# Fitting a nanobody to an NlpC/P60 domain

A surface that mixes nonpolar and charged side chains poses a double problem: a binder must cover the greasy parts without stranding polar groups or crowding like charges together. The target here, an NlpC/P60 domain-containing protein from Streptosporangiales, presented such a surface to a nanobody (VHH).

Target sequence: MRGTPYSWGGGGPDGPSFGIGRGAGTRGFDCSGLAEYAWSRAGARIGGDTSAQWNAGVHVPRSQIRPGDLIFFASNPANPATIHHVGIAIDATRMVHAPFTGSTVRVDTWAGVPSREREFIGIVRPA

Starting nanobody: EVQLVESGGGVVQPGGSLRLSCVASRIDFSTHVFAWYRQTPGNQRDWLATIITPEMTIYADSVKGRFTVSRDNAKNTVYLQMNSLRPEDTALYYCRDETTDYWGQGTLVTVSS

All structures and binding effects described here were computed, not measured. Numbering is sequential along each chain and follows no antibody scheme. Every edit was made on the nanobody, and each candidate was compared with the baseline, the best design up to that point.

## T31→G/I58→V

Binding was evaluated for T31→G/I58→V, which was predicted to hurt it severely. No reliable pose emerged. In the baseline, T31 of CDR1 had touched target M1 and G3, while I58 of CDR2 lay against target A38. Both edits shortened a side chain and may have removed useful contact.

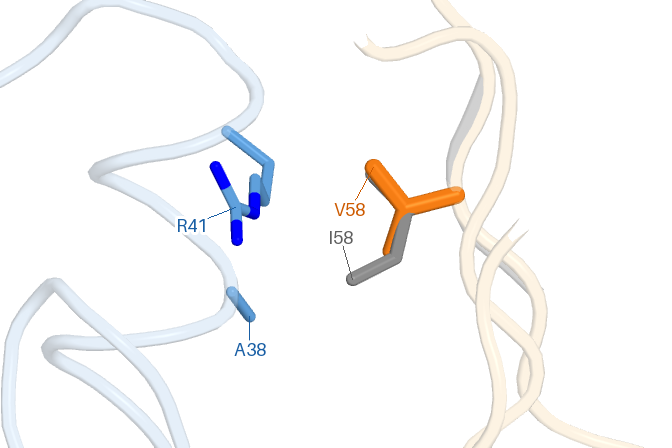
I58→V, overlaid on the baseline pose near target A38 and R41, with the old side chain gray, the new one orange and target residues blue. Throughout, dashed lines are the polar contacts of just the one model drawn; some don't hold up in repeat predictions, and the text doesn't count them.

## D28→T/V33→I/I52→V

With D28→T/V33→I/I52→V, predicted affinity fell sharply, and the complex could not be modelled with confidence. In CDR1, D28 had only grazed target M1, while V33 had met target T4 and P16. I52 of CDR2 had covered target L34 and Y37, so trimming it may have weakened a nonpolar contact.

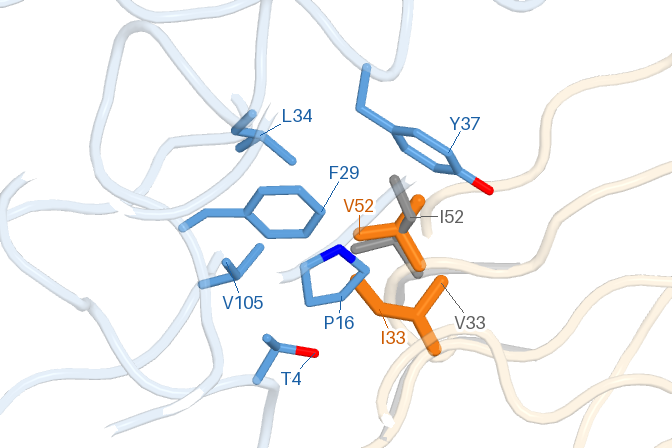
V33→I and I52→V, overlaid on the baseline pose near target T4, P16, L34 and Y37.

## M56→F/D101→K

The predicted outcome of M56→F/D101→K was a large improvement. In CDR2, methionine had touched target L34, I88 and V96. Phenylalanine kept the last two and traded L34 for A38 and I90, a rigid ring plausibly suiting this nonpolar patch.

In CDR3, D101 had lacked a steady partner, whereas lysine lay against target D14 and hydrogen-bonded to the backbone of D14 and P16. Binder R96 also gained a salt bridge to that aspartate. Either edit could have driven the gain, and both entered the baseline.

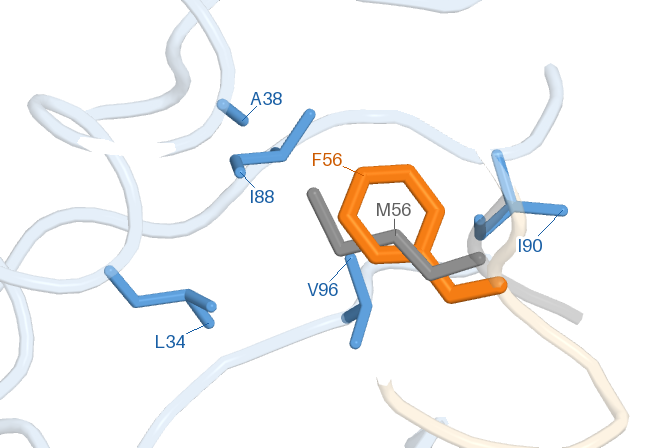
M56→F among target L34, A38, I88, I90 and V96.

## D28→N/T50→D

Binding was evaluated for D28→N/T50→D, which neither helped nor hurt in the prediction. Position 28 remained unengaged. In CDR2, aspartate preserved threonine's hydrogen bond to target Y37 and added a salt bridge to target R41. Losses elsewhere, including the bridge from binder R96 to target D14, may have offset it. The baseline stood.

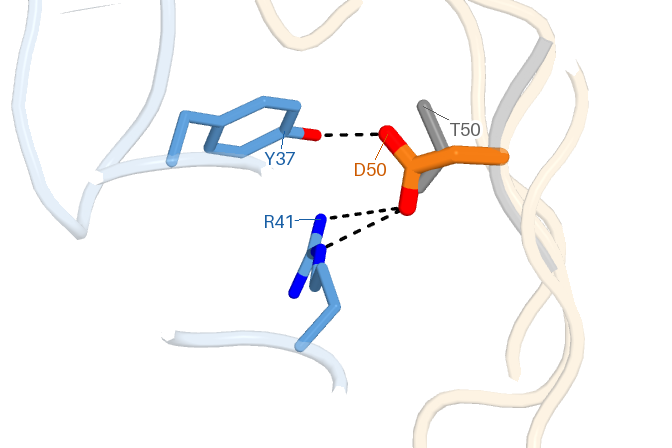
T50→D beside target Y37 and R41.

## T31→H/I52→V/T99→Q

Under T31→H/I52→V/T99→Q, modelled affinity dropped steeply. Histidine added contacts with target M1 and P5 and a hydrogen bond to the G3 backbone. In CDR3, glutamine kept threonine's partners, target P16 and R27. Valine, however, only brushed target L34 and Y37, where isoleucine had fitted closely. That made I52→V the likeliest culprit, though it was never tested alone.

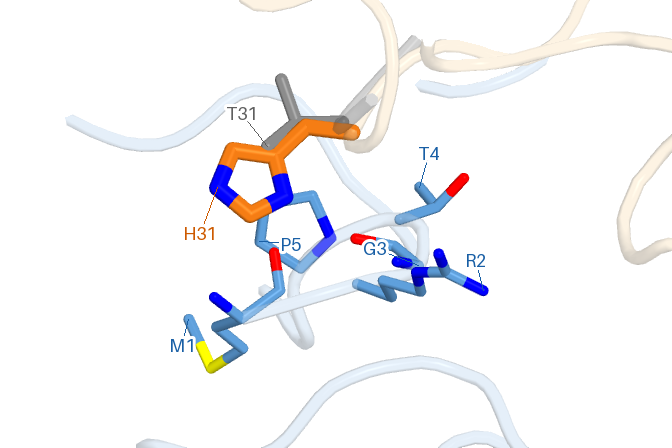
T31→H beside target residues M1 through P5.

## R96→K/K101→Y

For R96→K/K101→Y, the computed result was a large loss. Lysine at CDR3 position 96 escaped arginine's proximity to the like-charged target R41, but lost the salt bridge to target D14. Tyrosine at 101 kept only the hydrogen bond to the target P16 backbone. Together the edits abandoned D14, a plausible cause of the decline.

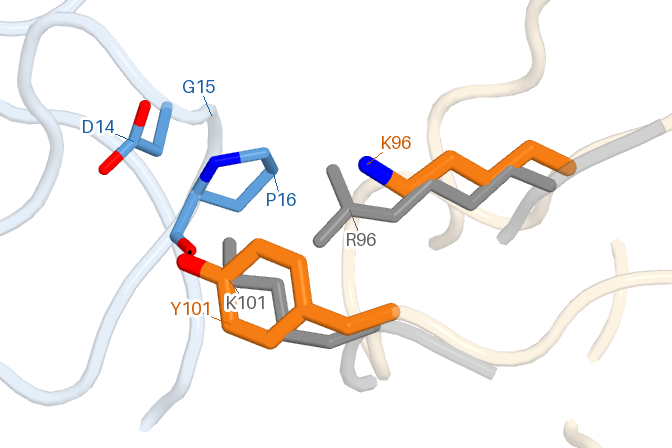
R96→K and K101→Y near target D14, G15 and P16.

## D28→Y/V33→I

D28→Y/V33→I did little to help or hurt predicted binding. Tyrosine found no steady partner. Isoleucine retained target P16 and exchanged T4 for the aromatic F29 and Y37, but these new contacts brought no net benefit, and neither edit was kept.

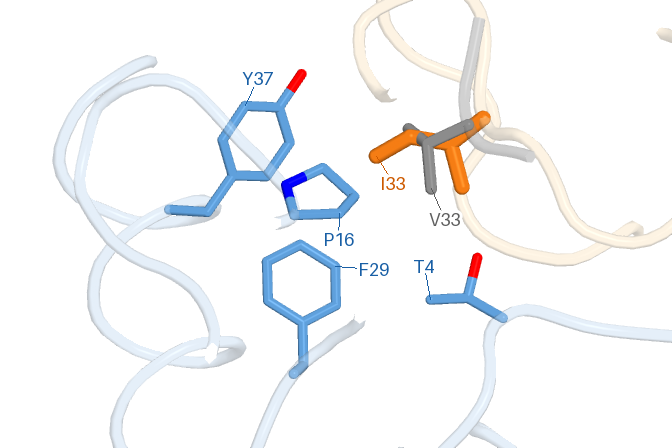
V33→I among target T4, P16, F29 and Y37.

## S30→L/F56→H

With S30→L/F56→H, expected affinity decreased greatly, and no dependable pose was found. S30 of CDR1 had only skimmed target R2, G3 and T4, whereas F56 had rested on target A38, I88, I90 and V96. The more polar histidine was probably a poor match for that patch, although leucine may have contributed.

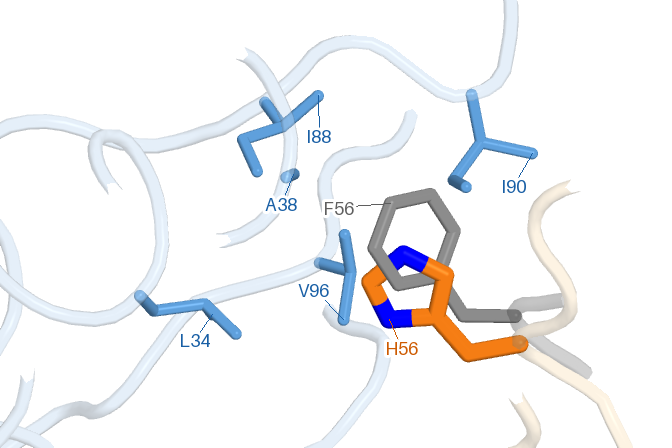
F56→H, overlaid on the baseline pose among target A38, I88, I90 and V96.

## S30→D/V33→L

The predicted effect of S30→D/V33→L was an improvement. Aspartate settled against target R2, and its backbone hydrogen-bonded to that of target G3. Leucine left target T4 and lay against P16, F29 and Y37. Isoleucine had reached the same residues without benefit, so the gain may have come from leucine's different branching, from the acid near R2, or both. This candidate became the baseline.

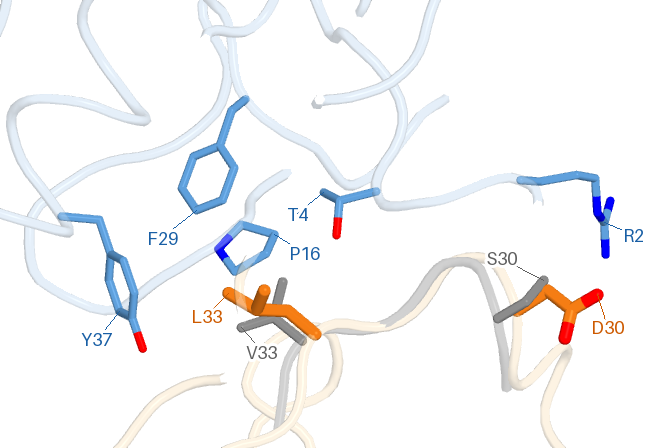
S30→D and V33→L with target R2, P16, F29 and Y37.

## D30→E/I58→L/R96→H

Binding was evaluated for D30→E/I58→L/R96→H, which was predicted to help. The longer glutamate formed a salt bridge with target R2, though the backbone bond to G3 disappeared. Leucine kept isoleucine's contacts with target A38 and R41. Histidine had no steady partner, but removed a positive charge from beside R41, perhaps easing repulsion. Binder F56 also regained contact with target I88, lost in the preceding step. All three edits were carried forward, their shares unresolved.

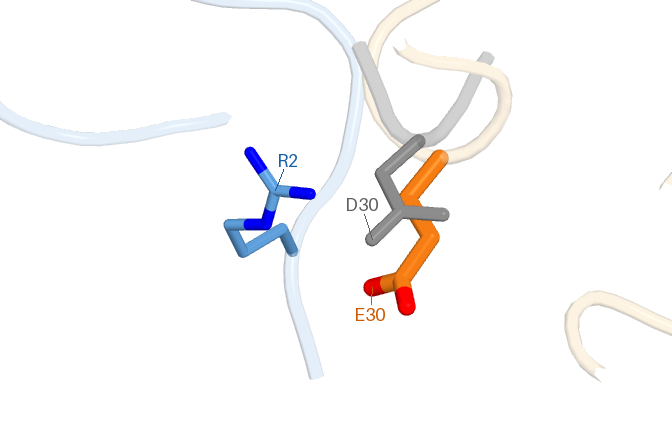
D30→E beside target R2.

## L33→V/F56→M

On reverting two positions with L33→V/F56→M, modelled affinity fell far below the baseline. Valine gave up target F29 and Y37 and returned to T4. Methionine lost target I88 and I90, touching L34 and V96 instead. Poorer coverage of these two nonpolar patches probably explained the drop.

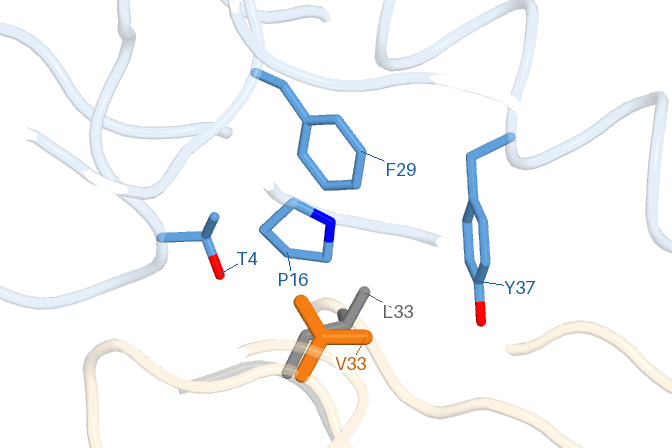
L33→V among target T4, P16, F29 and Y37.

## E30→N/T50→P

E30→N/T50→P produced a large predicted loss. Asparagine still touched target R2 but could not form the salt bridge. Proline, lacking a hydroxyl, lost the hydrogen bond to target Y37, and nearby binder I52 came away from target L34 and Y37. The ring may have distorted CDR2.

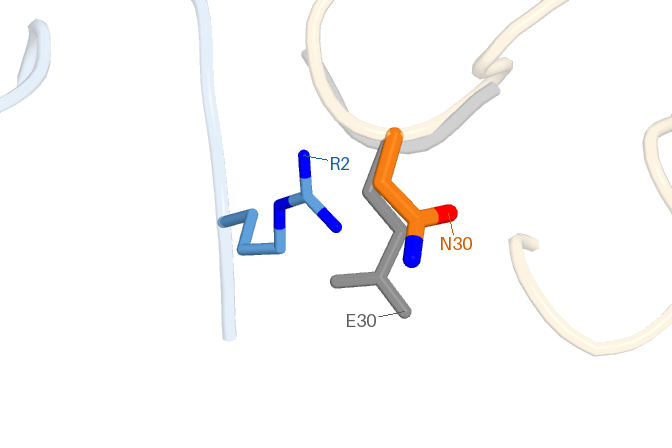
E30→N beside target R2.

## E30→D/T31→L

Computed binding was neither helped nor hurt by E30→D/T31→L. Aspartate exchanged the salt bridge with target R2 for a backbone hydrogen bond to target G3, while leucine touched target P5 as threonine had. The bridge thus appeared dispensable, and the baseline was retained.

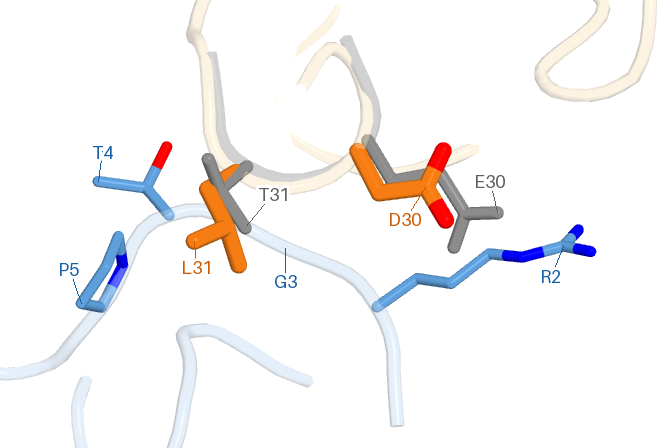
E30→D and T31→L along target R2, G3, T4 and P5.

## E30→P/P54→R/F56→Y

With E30→P/P54→R/F56→Y, predicted affinity roughly matched the baseline. Proline at 30 touched target R2 without a salt bridge, and arginine at CDR2 position 54 lost the contact with target M1. Tyrosine preserved phenylalanine's contacts with target I88, I90 and V96, suggesting that the patch accepted either six-membered ring. None of the edits was adopted.

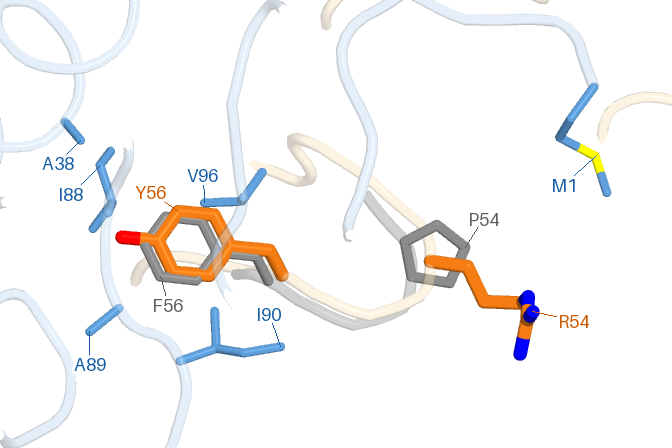
P54→R and F56→Y with target M1, I88, I90 and V96.

## H32→Y/A35→M

The modelled outcome of H32→Y/A35→M was a large loss, with no trustworthy pose. These CDR1 residues had made only glancing contact, H32 with target T4 and A35 with target Y37. Larger side chains may have crowded the interface or the nanobody itself, but the contacts did not settle this.

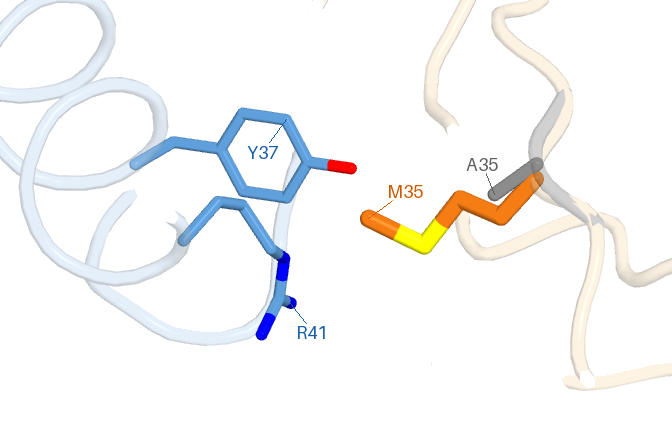
A35→M, overlaid on the baseline pose near target Y37 and R41.

## T50→L/E98→Q

Binding was evaluated for T50→L/E98→Q, which was predicted to hurt it greatly. Leucine touched target Y37 but could not hydrogen-bond to it. In CDR3, glutamine kept glutamate's bond to that tyrosine, but replaced the salt bridge to target R41 with a neutral hydrogen bond. Either loss could have mattered. Both leucine and proline at 50 had accompanied steep declines, whereas aspartate, which preserved the hydrogen bond, had been tolerated.

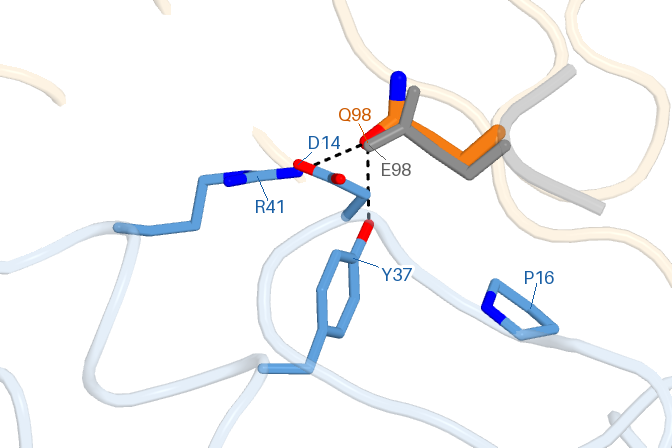
E98→Q with target D14, P16, Y37 and R41.

## The resulting design

The best design was the D30→E/I58→L/R96→H candidate, which differed from the start by S30→E/V33→L/M56→F/I58→L/R96→H/D101→K. Its interface was modelled confidently, and its predicted binding was far better than the starting nanobody's.

Final sequence: EVQLVESGGGVVQPGGSLRLSCVASRIDFETHLFAWYRQTPGNQRDWLATIITPEFTLYADSVKGRFTVSRDNAKNTVYLQMNSLRPEDTALYYCHDETTKYWGQGTLVTVSS

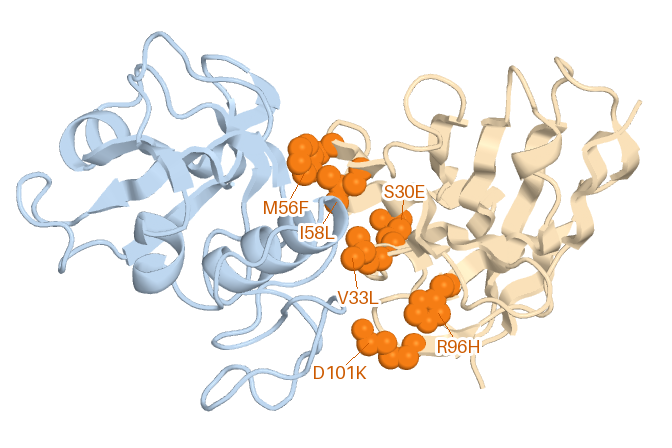
The whole final complex, with the target pale blue, the nanobody pale orange and side chains that differ from the start as orange spheres.

## What the target asked of a binder

Because edits always came in groups, these preferences remain inferences. The predictions favored nonpolar coverage at three places: phenylalanine or tyrosine at binder 56 over target I88, I90 and V96; leucine at 33 against target P16, F29 and Y37; and isoleucine at 52 across target L34 and Y37.

Around these, they favored a hydrogen-bonding side chain at 50 for target Y37, glutamate at 98 for target Y37 and R41, and lysine at 101 near the backbone of target D14. Position 96 did not need arginine. An acid at 30 suited target R2, although the salt bridge was optional, and position 28 tolerated varied side chains.

The changes to avoid, on these predictions, were shortening 52, placing histidine or methionine at 56, removing the hydrogen bond at 50 or the charge at 98, and enlarging 32 and 35 together.